Mutating a minibinder against a Vibrio DUF6988 protein

The target is a DUF6988 family protein from Vibrio, possibly a single domain of it. Its site is a mostly helical surface that mixes hydrophobic side chains with polar and charged ones.

Target sequence: MTTIEKSFELSKDISKSLEGLTTSSDDKLLFPGLFHSLVIEHHRSIIVLCERQLYSSAASLIRPVFESYVKGLWFAEFAEESDFEKLRNDEFNKEFFKLVNALDKKIIMALKQQKNDIGLI

Starting minibinder, 79 residues: NYKRFFRNLFKFLVDRIKKRVSNKEIKKEAKKVKESSDNFEEQIDAIRELLKAVQERGDSDEDAFFVREFLSFYLLVIL

This is the structural model for those sequences.
């Protein structure tokens, strides 16, 4: 089985296993899950396009995959009710670099706390 | 370039599963994915076991959410 075929089967397994598990009414679980489901879908699309030798089209999906992932994570970590309302109304327009910067800062702080928890004071 | 961001994000996501996932079997399988070697076949096998654990133990929306969060990152990185 080729690397492409293995990647495709893995994507199918991930999608199948996770697709039906989240029916939460909680927006903090629902919306990040939808963005991360888009990541899985785009990944599969990239593989299919590569199998058909449509490499430029496959490459065009790479940034959408990254952006969907970051949005999902941002909504899980920072979003408030007003942000979810904007998303539902197609009015969420925060610049992508601001989403990344907020996440980067939080991640660095969390990793710093992790070092403190193992007793390196 | 986002290299540092991805490296830190991976560590963050692994720690998140350890601290936030309640199901012991899901945590165990996620740890195996973290510890998998640079052998692609071993990584795939570990991910399949994690997915099996989630399917069998899908009794927590939070557990499923954090596994999806982690595996979506993994799919992004192998692109």
């Amino acid at each position: 089985m080729t690397t492409i075929e293995k990647s495709f089967e893995l994507s199918k397994d991930i999608s199948k296993s996770l697709e039906g598990l989240t029916t939460s009414s909680d927006d903090k679980l629902l919306f990040p899950g939808l963005f991360h489901s888009l990541v899985i879908e785009h990944h599969r699309s990239i593989i299919v396009l590569c199998e058909r030798q449509l490499y430029s089209s496959a490459a065009s999906l790479i940034r959408p995959v990254f952006e969907s992932y970051v949005k999902g994570l941002w909504f899980a970590e920072f979003a408030e009710e007003s942000d979810f309302e904007k998303l539902r109304n197609d009015e969420f327009n925060k610049e992508f670099f601001k989403l990344v910067n907020a996440l980067d800062k939080k991640i660095i702080m969390a990793l710093k706390q992790q070092k403190n928890d193992i007793g390196l004071i | 370039n986002y290299k540092r961001f991805f490296r830190n994000l991976f560590k963050f996501l692994v720690d998140r599963i350890k601290k936030r996932v309640s199901n012991k079997e899901i945590k165990k399988e996620a740890k195996k994915v973290k510890e998998s070697s640079d052998n692609f076949e071993e990584q795939i096998d570990a991910i399949r076991e994690l997915l099996k654990a989630v399917q069998e133990r899908g009794d927590s929306d939070e557990d499923a959410f954090f596994v999806r969060e982690f595996l979506s990152f993994y799919l992004l990185v192998i692109l």

All structures and binding outcomes here are computed predictions, not measurements. The binder meets the target through its helices 1, 3 and 4. Each mutant is made from, and compared with, the best design so far, called the reference.

What happens when L9F puts an aromatic ring in binder helix 1?

Prediction: Computed binding goes down sharply. Binder Leu9 rests against target Leu73 and Ile107, whereas the mutant cannot be placed reliably on the target. The ring may be too bulky for this space. The starting design remains the reference.

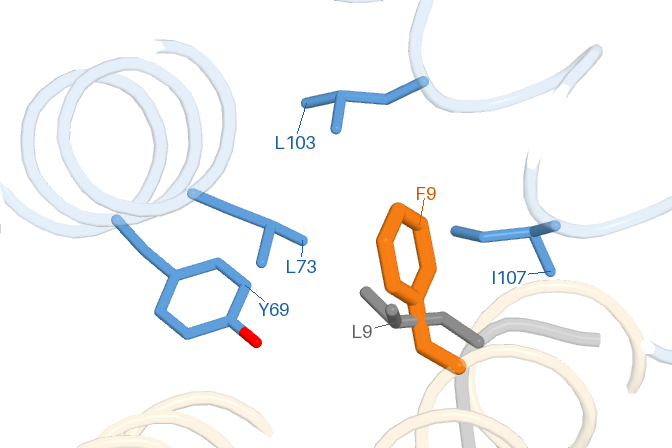
L9F, with the old side chain in gray, the new one in orange and target Tyr69, Leu73, Leu103 and Ile107 in blue. Here and below, any dashes link polar atoms that lie close in one sampled model; a bond that most other predictions lack is treated as absent in the text.

How does F6M, also in helix 1, affect the binder?

Prediction: Computed binding goes up sharply. Binder Met6 touches target Phe66, as the phenylalanine did. Binder Phe5 now reaches that ring too, while binder Lys11 and Ile44 gain contacts with target Leu111 and Lys6, respectively. Flexible methionine may let the surfaces settle together more closely. This mutant becomes the reference.

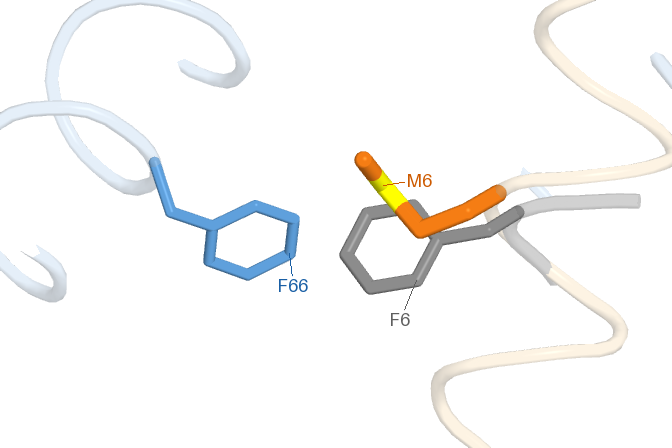
F6M beside target Phe66.

What follows from R4S/L9F/L71Q?

Prediction: There is a large drop in computed binding, and the reference stays. No dependable binding position emerges. In the reference, binder Arg4 forms a salt bridge with target Asp104, and binder Leu71 lies against target Ile14 and Leu18. Serine removes a charge and glutamine adds polarity at a hydrophobic patch, but L9F, already damaging alone, could account for the drop.

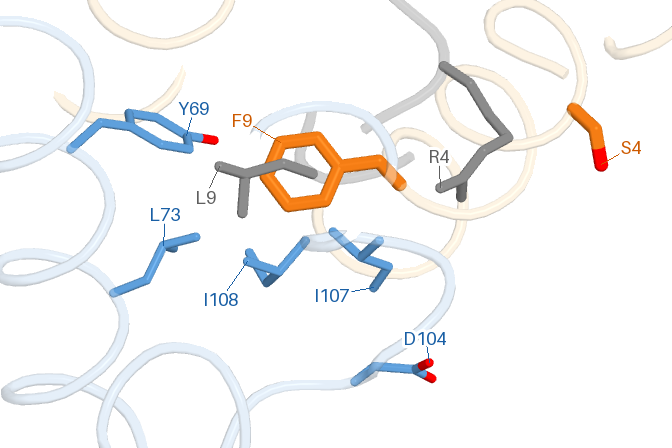
L9F and R4S near target Tyr69, Leu73, Asp104 and Ile107.

How does L13M/E41S/L76R compare with the reference?

Prediction: Computed binding falls steeply, so the mutant is dropped. Its placement is too uncertain to show contacts. Beforehand, binder Leu13 touches target Tyr69, binder Glu41 pairs with target Lys6, and binder Leu76 nestles among target Val65, Phe66 and Tyr69. Burying arginine's charge in that cluster is a plausible cause, though the mutations are not separated.

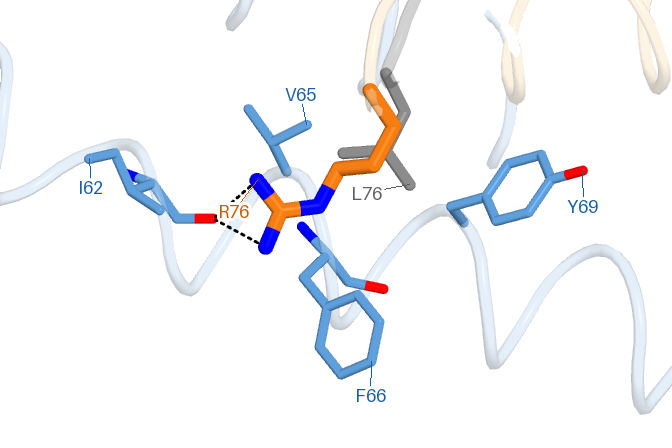
L76R among target Ile62, Val65, Phe66 and Tyr69.

What does R16Y do in helix 1?

Prediction: It sends computed binding far down and is not kept. Binder Arg16 forms a salt bridge with target Glu77, which tyrosine only grazes. Binder Arg68 also loses its hydrogen bond to the backbone of target Leu18. A neutral ring seems a poor substitute for a positive charge here.

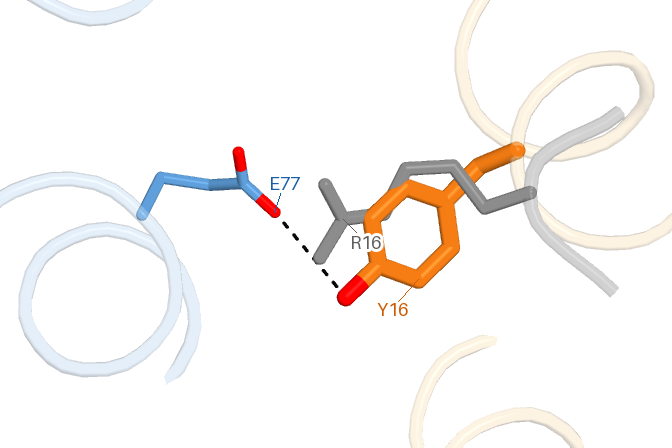
R16Y beside target Glu77.

Which way does F73S, in helix 4, move computed binding?

Prediction: It goes down, and the reference stands. Serine still touches target Tyr69, but offers much less surface than binder Phe73. Binder Phe5 and Leu9 also lose contact with target Val100 and Leu73, respectively, suggesting that the ring supports packing beyond its own position.

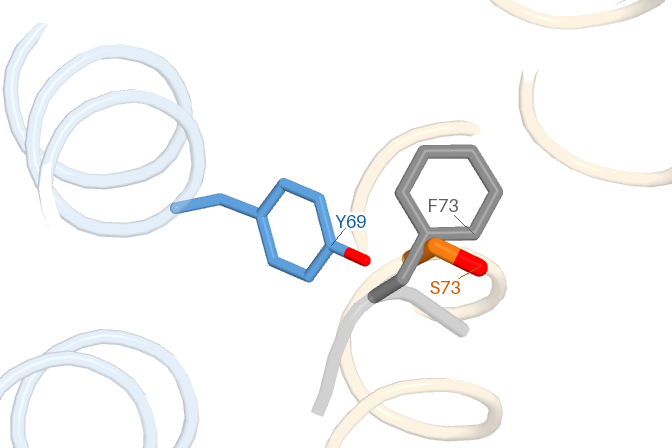
F73S beside target Tyr69.

What is the effect of E69H in helix 4?

Prediction: Computed binding goes down a long way, so binder Glu69 stays. Both versions make a backbone hydrogen bond with target Tyr69, but histidine gives up the glutamate's packing against target His36 and Leu73. Binder Arg16 also ends up near the like charge of target Lys106. Poorer packing and repulsion may both contribute.

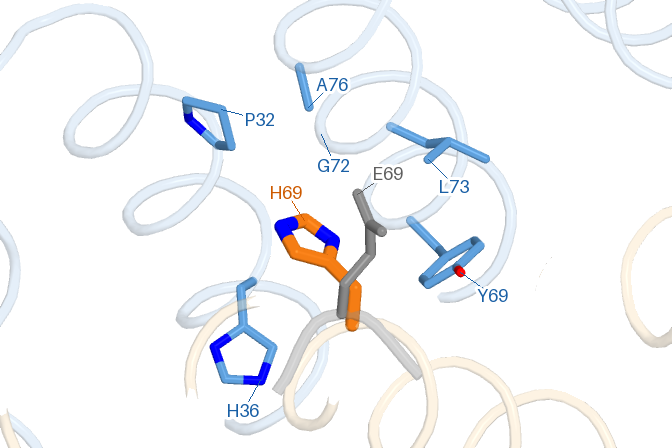
E69H near target His36, Tyr69 and Leu73.

What happens when F12Y adds a hydroxyl in helix 1?

Prediction: Computed binding goes up. Binder Tyr12 keeps the ring's contacts with target Ile107 and Ala110, and adds both packing and a hydrogen bond with target Glu77. Tyrosine appears to suit this border between hydrophobic and acidic surfaces. Elsewhere, binder Arg68 shifts a hydrogen bond from the target backbone at Leu18 to Gly33. The reference now carries F6M/F12Y.

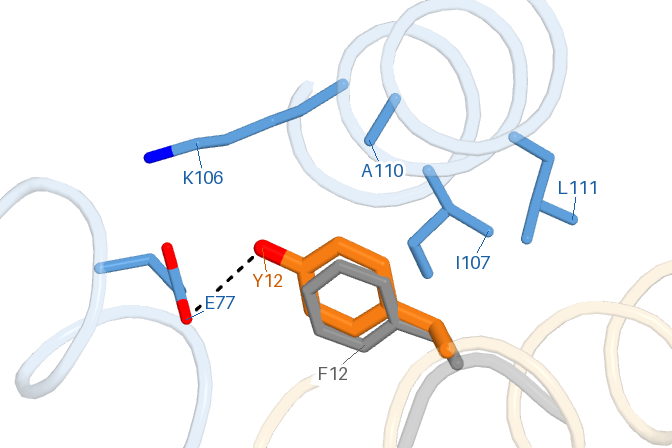
F12Y near target Glu77, Ile107 and Ala110.

How does the binder respond to N8R in helix 1?

Prediction: Computed binding goes down, and the mutation is left behind. Binder Asn8 touches target Leu111. Arginine keeps that contact, reaches target Ile108 and forms a salt bridge with target Asp104, but binder Arg4 loses its own bridge to that aspartate. The new pairing seems merely to displace an existing one.

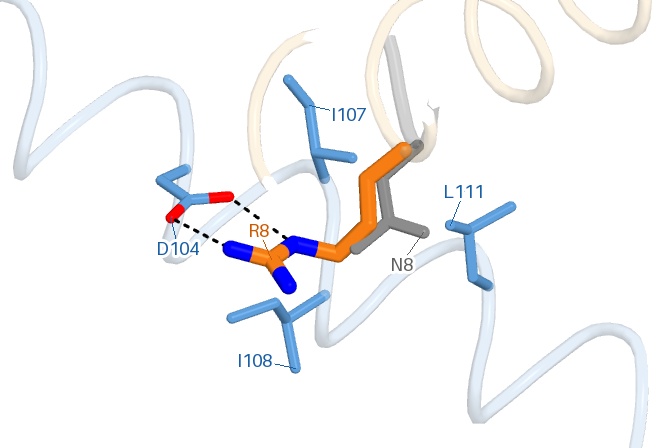
N8R near target Asp104, Ile108 and Leu111.

What comes of L71I, an exchange of isomers in helix 4?

Prediction: Computed binding drops sharply, leaving the reference unchanged. Binder Leu71 touches target Leu18, whereas isoleucine meets target Ile14 instead. Binder Leu13 and Arg68 also part from target Tyr69 and Leu21, respectively. Isoleucine branches closer to the backbone, so shape probably matters here as well as hydrophobicity.

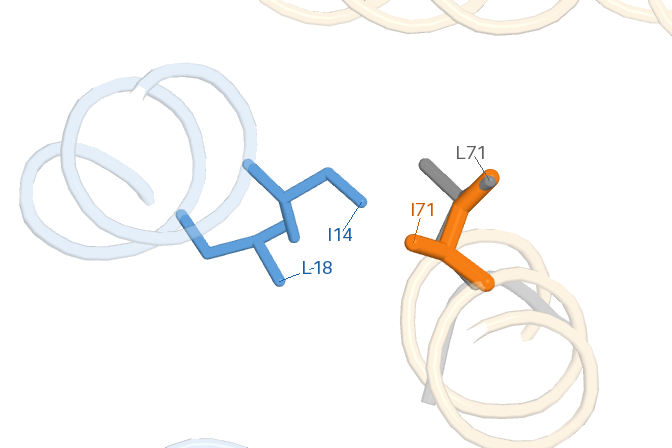
L71I beside target Ile14 and Leu18.

How does D15S/L76A/I78L fare?

Prediction: Its computed binding is far lower, and it is set aside. Binder Ser15 preserves the aspartate's hydrogen bond to target Gln114. Binder Ala76 touches target Tyr69 in place of Val65 and Phe66, and binder Leu78 only brushes target Ser11, where isoleucine was packed. Lost hydrophobic coverage is a likely explanation, though no single mutation can be blamed.

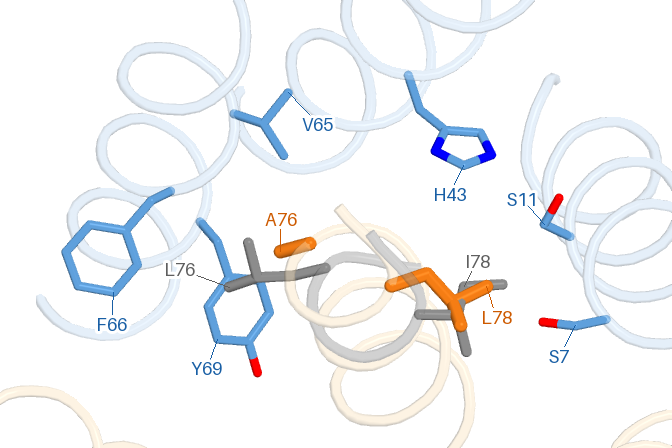
L76A and I78L near target Ser11, His43, Val65, Phe66 and Tyr69.

What does R68I change in helix 4?

Prediction: Computed binding goes down steeply, so arginine is retained. Binder Arg68 lies along target Leu18, Leu21 and Thr23, and hydrogen bonds to target Ser37 and the backbone of target Gly33. Isoleucine touches target Ser17 and Leu21, but its side chain cannot hydrogen bond. The position appears to need both reach and a polar tip.

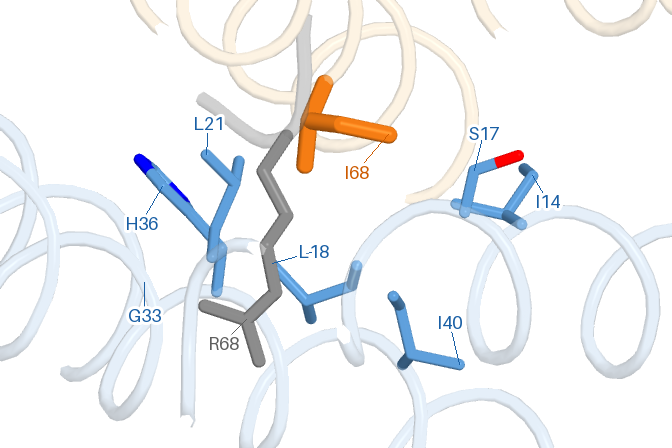
R68I near target Ser17, Leu18, Leu21 and Gly33.

Where does Y12F/V14A/L71I leave computed binding?

Prediction: It ends up far below the reference, which stays. Binder Phe12 keeps the ring's packing but loses the hydrogen bond to target Glu77, and binder Ile71 again trades target Leu18 for Ile14. Both mutations go against preferences already seen singly. Binder position 14 makes no lasting target contact in either form, so its share is unknown.

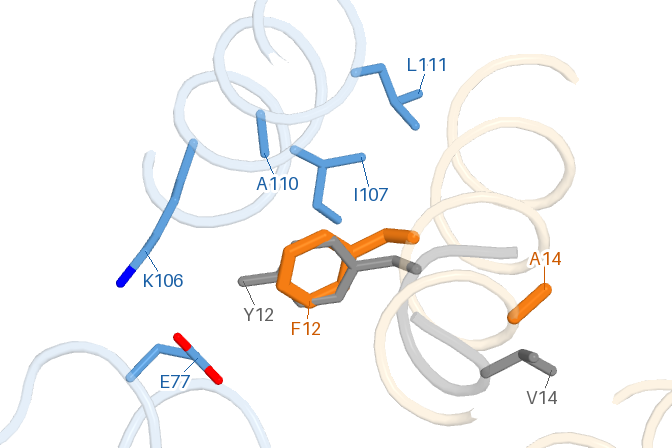
Y12F and V14A, with target Glu77, Ile107 and Ala110.

What happens with L71P in helix 4?

Prediction: Computed binding falls heavily, and the mutant is discarded. The binder shifts, with its Pro71 meeting target His36 and Tyr69 instead of Leu18, and binder Tyr12 no longer rests against target Glu77. Proline lacks the backbone hydrogen that helices use for bonding, so distortion may compound the loss of leucine's fit.

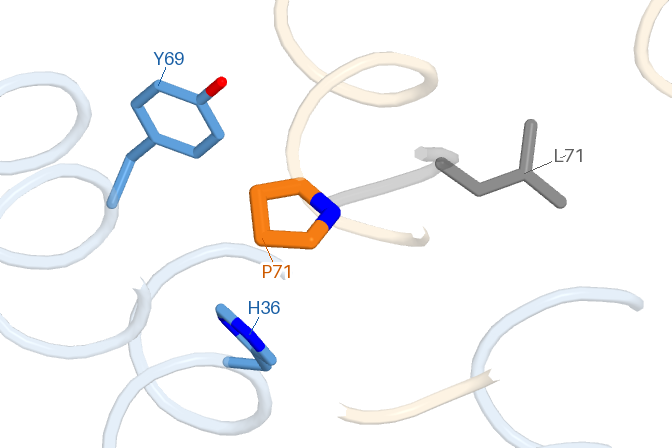
L71P near target His36 and Tyr69, with the old binder overlaid on the new pose.

How does L75Y, further along helix 4, affect the design?

Prediction: Computed binding goes down sharply, and leucine stays. Binder Leu75 sits against target Ser11, Ile14 and His43. Tyrosine also reaches target Val39 and Ile40 and hydrogen bonds to target Ser11 and Ser15, but the backbone hydrogen bond with target His43 disappears. Binder Phe40, Arg68 and Ser72 also lose contacts, suggesting that the larger ring fits at the expense of other packing.

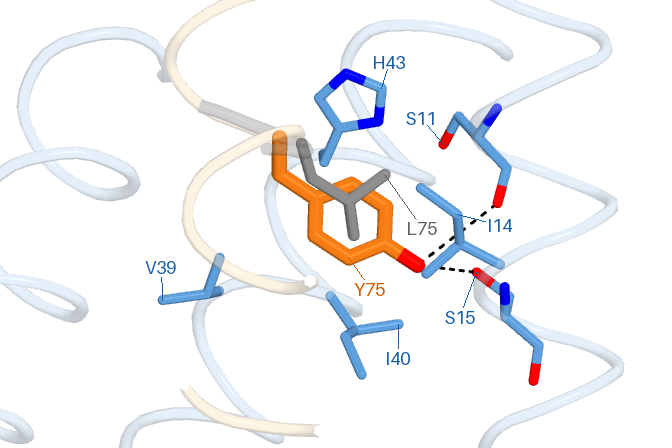
L75Y among target Ser11, Ile14, Ser15, Val39, Ile40 and His43.

What is the result of D15M/E41D/Q55K?

Prediction: Computed binding goes up. Binder Met15 exchanges a hydrogen bond to target Gln114 for packing against target Ala110 and Gln114. In helix 3, binder Asp41 keeps the salt bridge to target Lys6, and binder position 55 has no persistent contact before or after. Binder Arg68 regains its bond to the backbone of target Leu18. Methionine's nonpolar surface may help, but the gain belongs to the set, and all three mutations enter the reference.

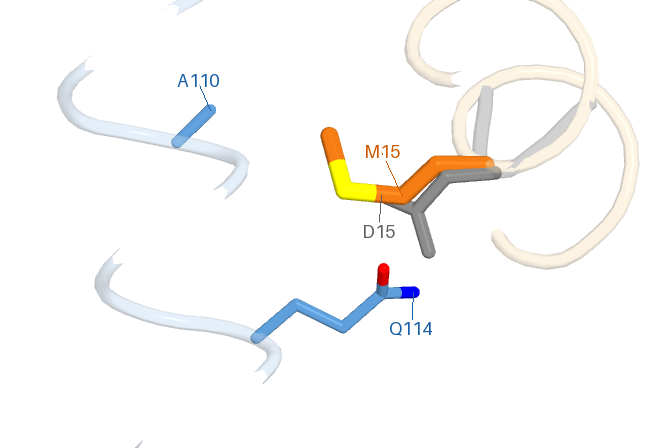
D15M beside target Ala110 and Gln114.

How does L13Y/F65L/R68I compare?

Prediction: Computed binding drops a long way, and the reference holds. Binder Tyr13 hydrogen bonds to target Tyr69, where leucine packed. Binder Leu65 keeps target Pro32 and gains Leu21, but loses the ring's contacts with target Leu29 and His36. Binder Ile68 again forfeits arginine's hydrogen bonds. Because R68I is costly alone, this mutant says little about its companions.

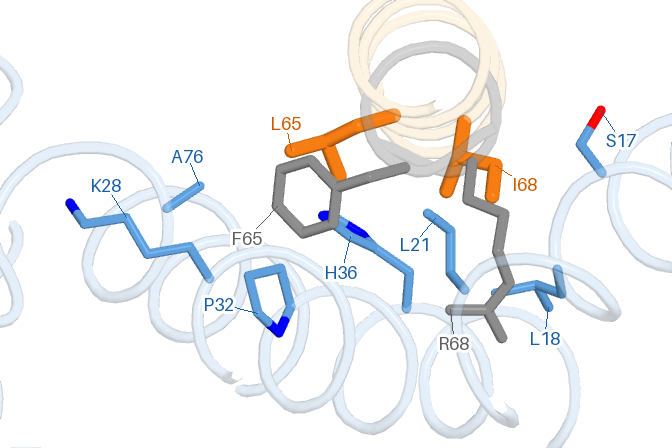
R68I and F65L near target Ser17, Leu18, Leu21, Pro32 and His36.

What does L13Y do by itself?

Prediction: It takes computed binding sharply down and is not kept. Like the leucine, binder Tyr13 touches target Tyr69, and it also reaches target Leu73. However, binder Arg68 loses its bonds to the target backbone at Leu18 and Gly33, and binder Phe40 leaves target Leu10. The extra bulk may nudge the other helices out of place.

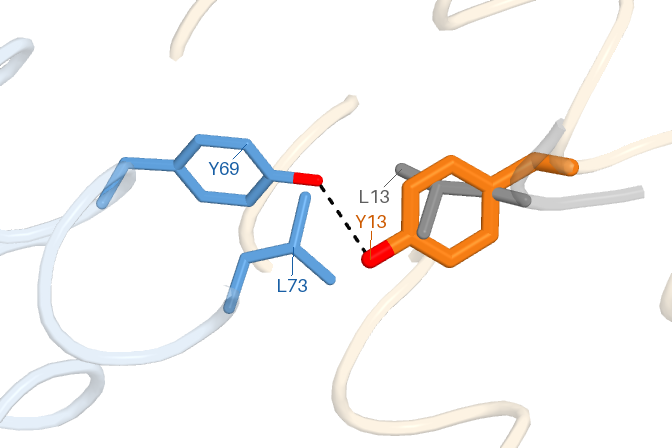
L13Y beside target Tyr69 and Leu73.

The best design overall carries F6M/F12Y/D15M/E41D/Q55K. Its computed binding is far above that of the starting design, and its interface is predicted with confidence.

Final sequence: NYKRFMRNLFKYLVMRIKKRVSNKEIKKEAKKVKESSDNFDEQIDAIRELLKAVKERGDSDEDAFFVREFLSFYLLVIL

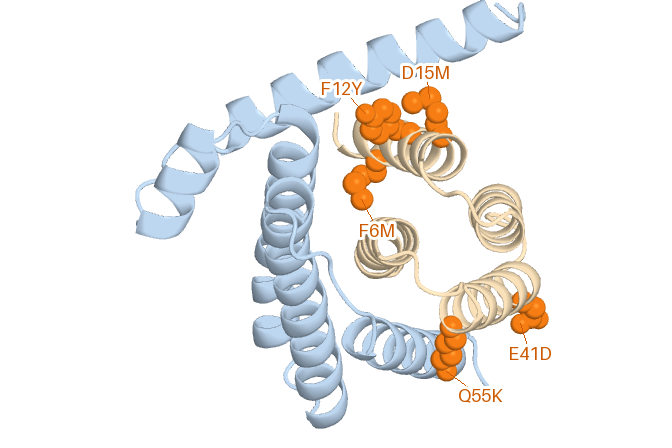
The final complex, with the target in pale blue, the binder in pale orange and side chains that differ from the start as orange spheres.

Against this target, the predictions favor closely fitted hydrophobic side chains bordered by specific polar contacts. In binder helix 1, that means flexible Met6 against target Phe66, leucines at 9 and 13 against target Tyr69, and Tyr12 and positive Arg16 engaging target Glu77. Binder Met15 is favored as part of a set. Salt bridges link binder Arg4, Asp41 and Arg48 to target Asp104, Lys6 and Asp13, respectively, although none of these binder positions is mutated alone.

In binder helix 4, the predictions favor Arg68 for its reach and hydrogen bonds, Glu69 beside target His36, Leu71 against target Leu18, aromatic Phe73 against target Tyr69, and Leu75 against target Ile14 and His43. Support for binder Phe65 and Leu76 comes only from combined mutations. The changes to avoid in the binder are aromatic rings at 9, 13 and 75, isoleucine or proline at 71, removal of the arginines at 16 and 68, and a new charge that competes for an already paired target residue.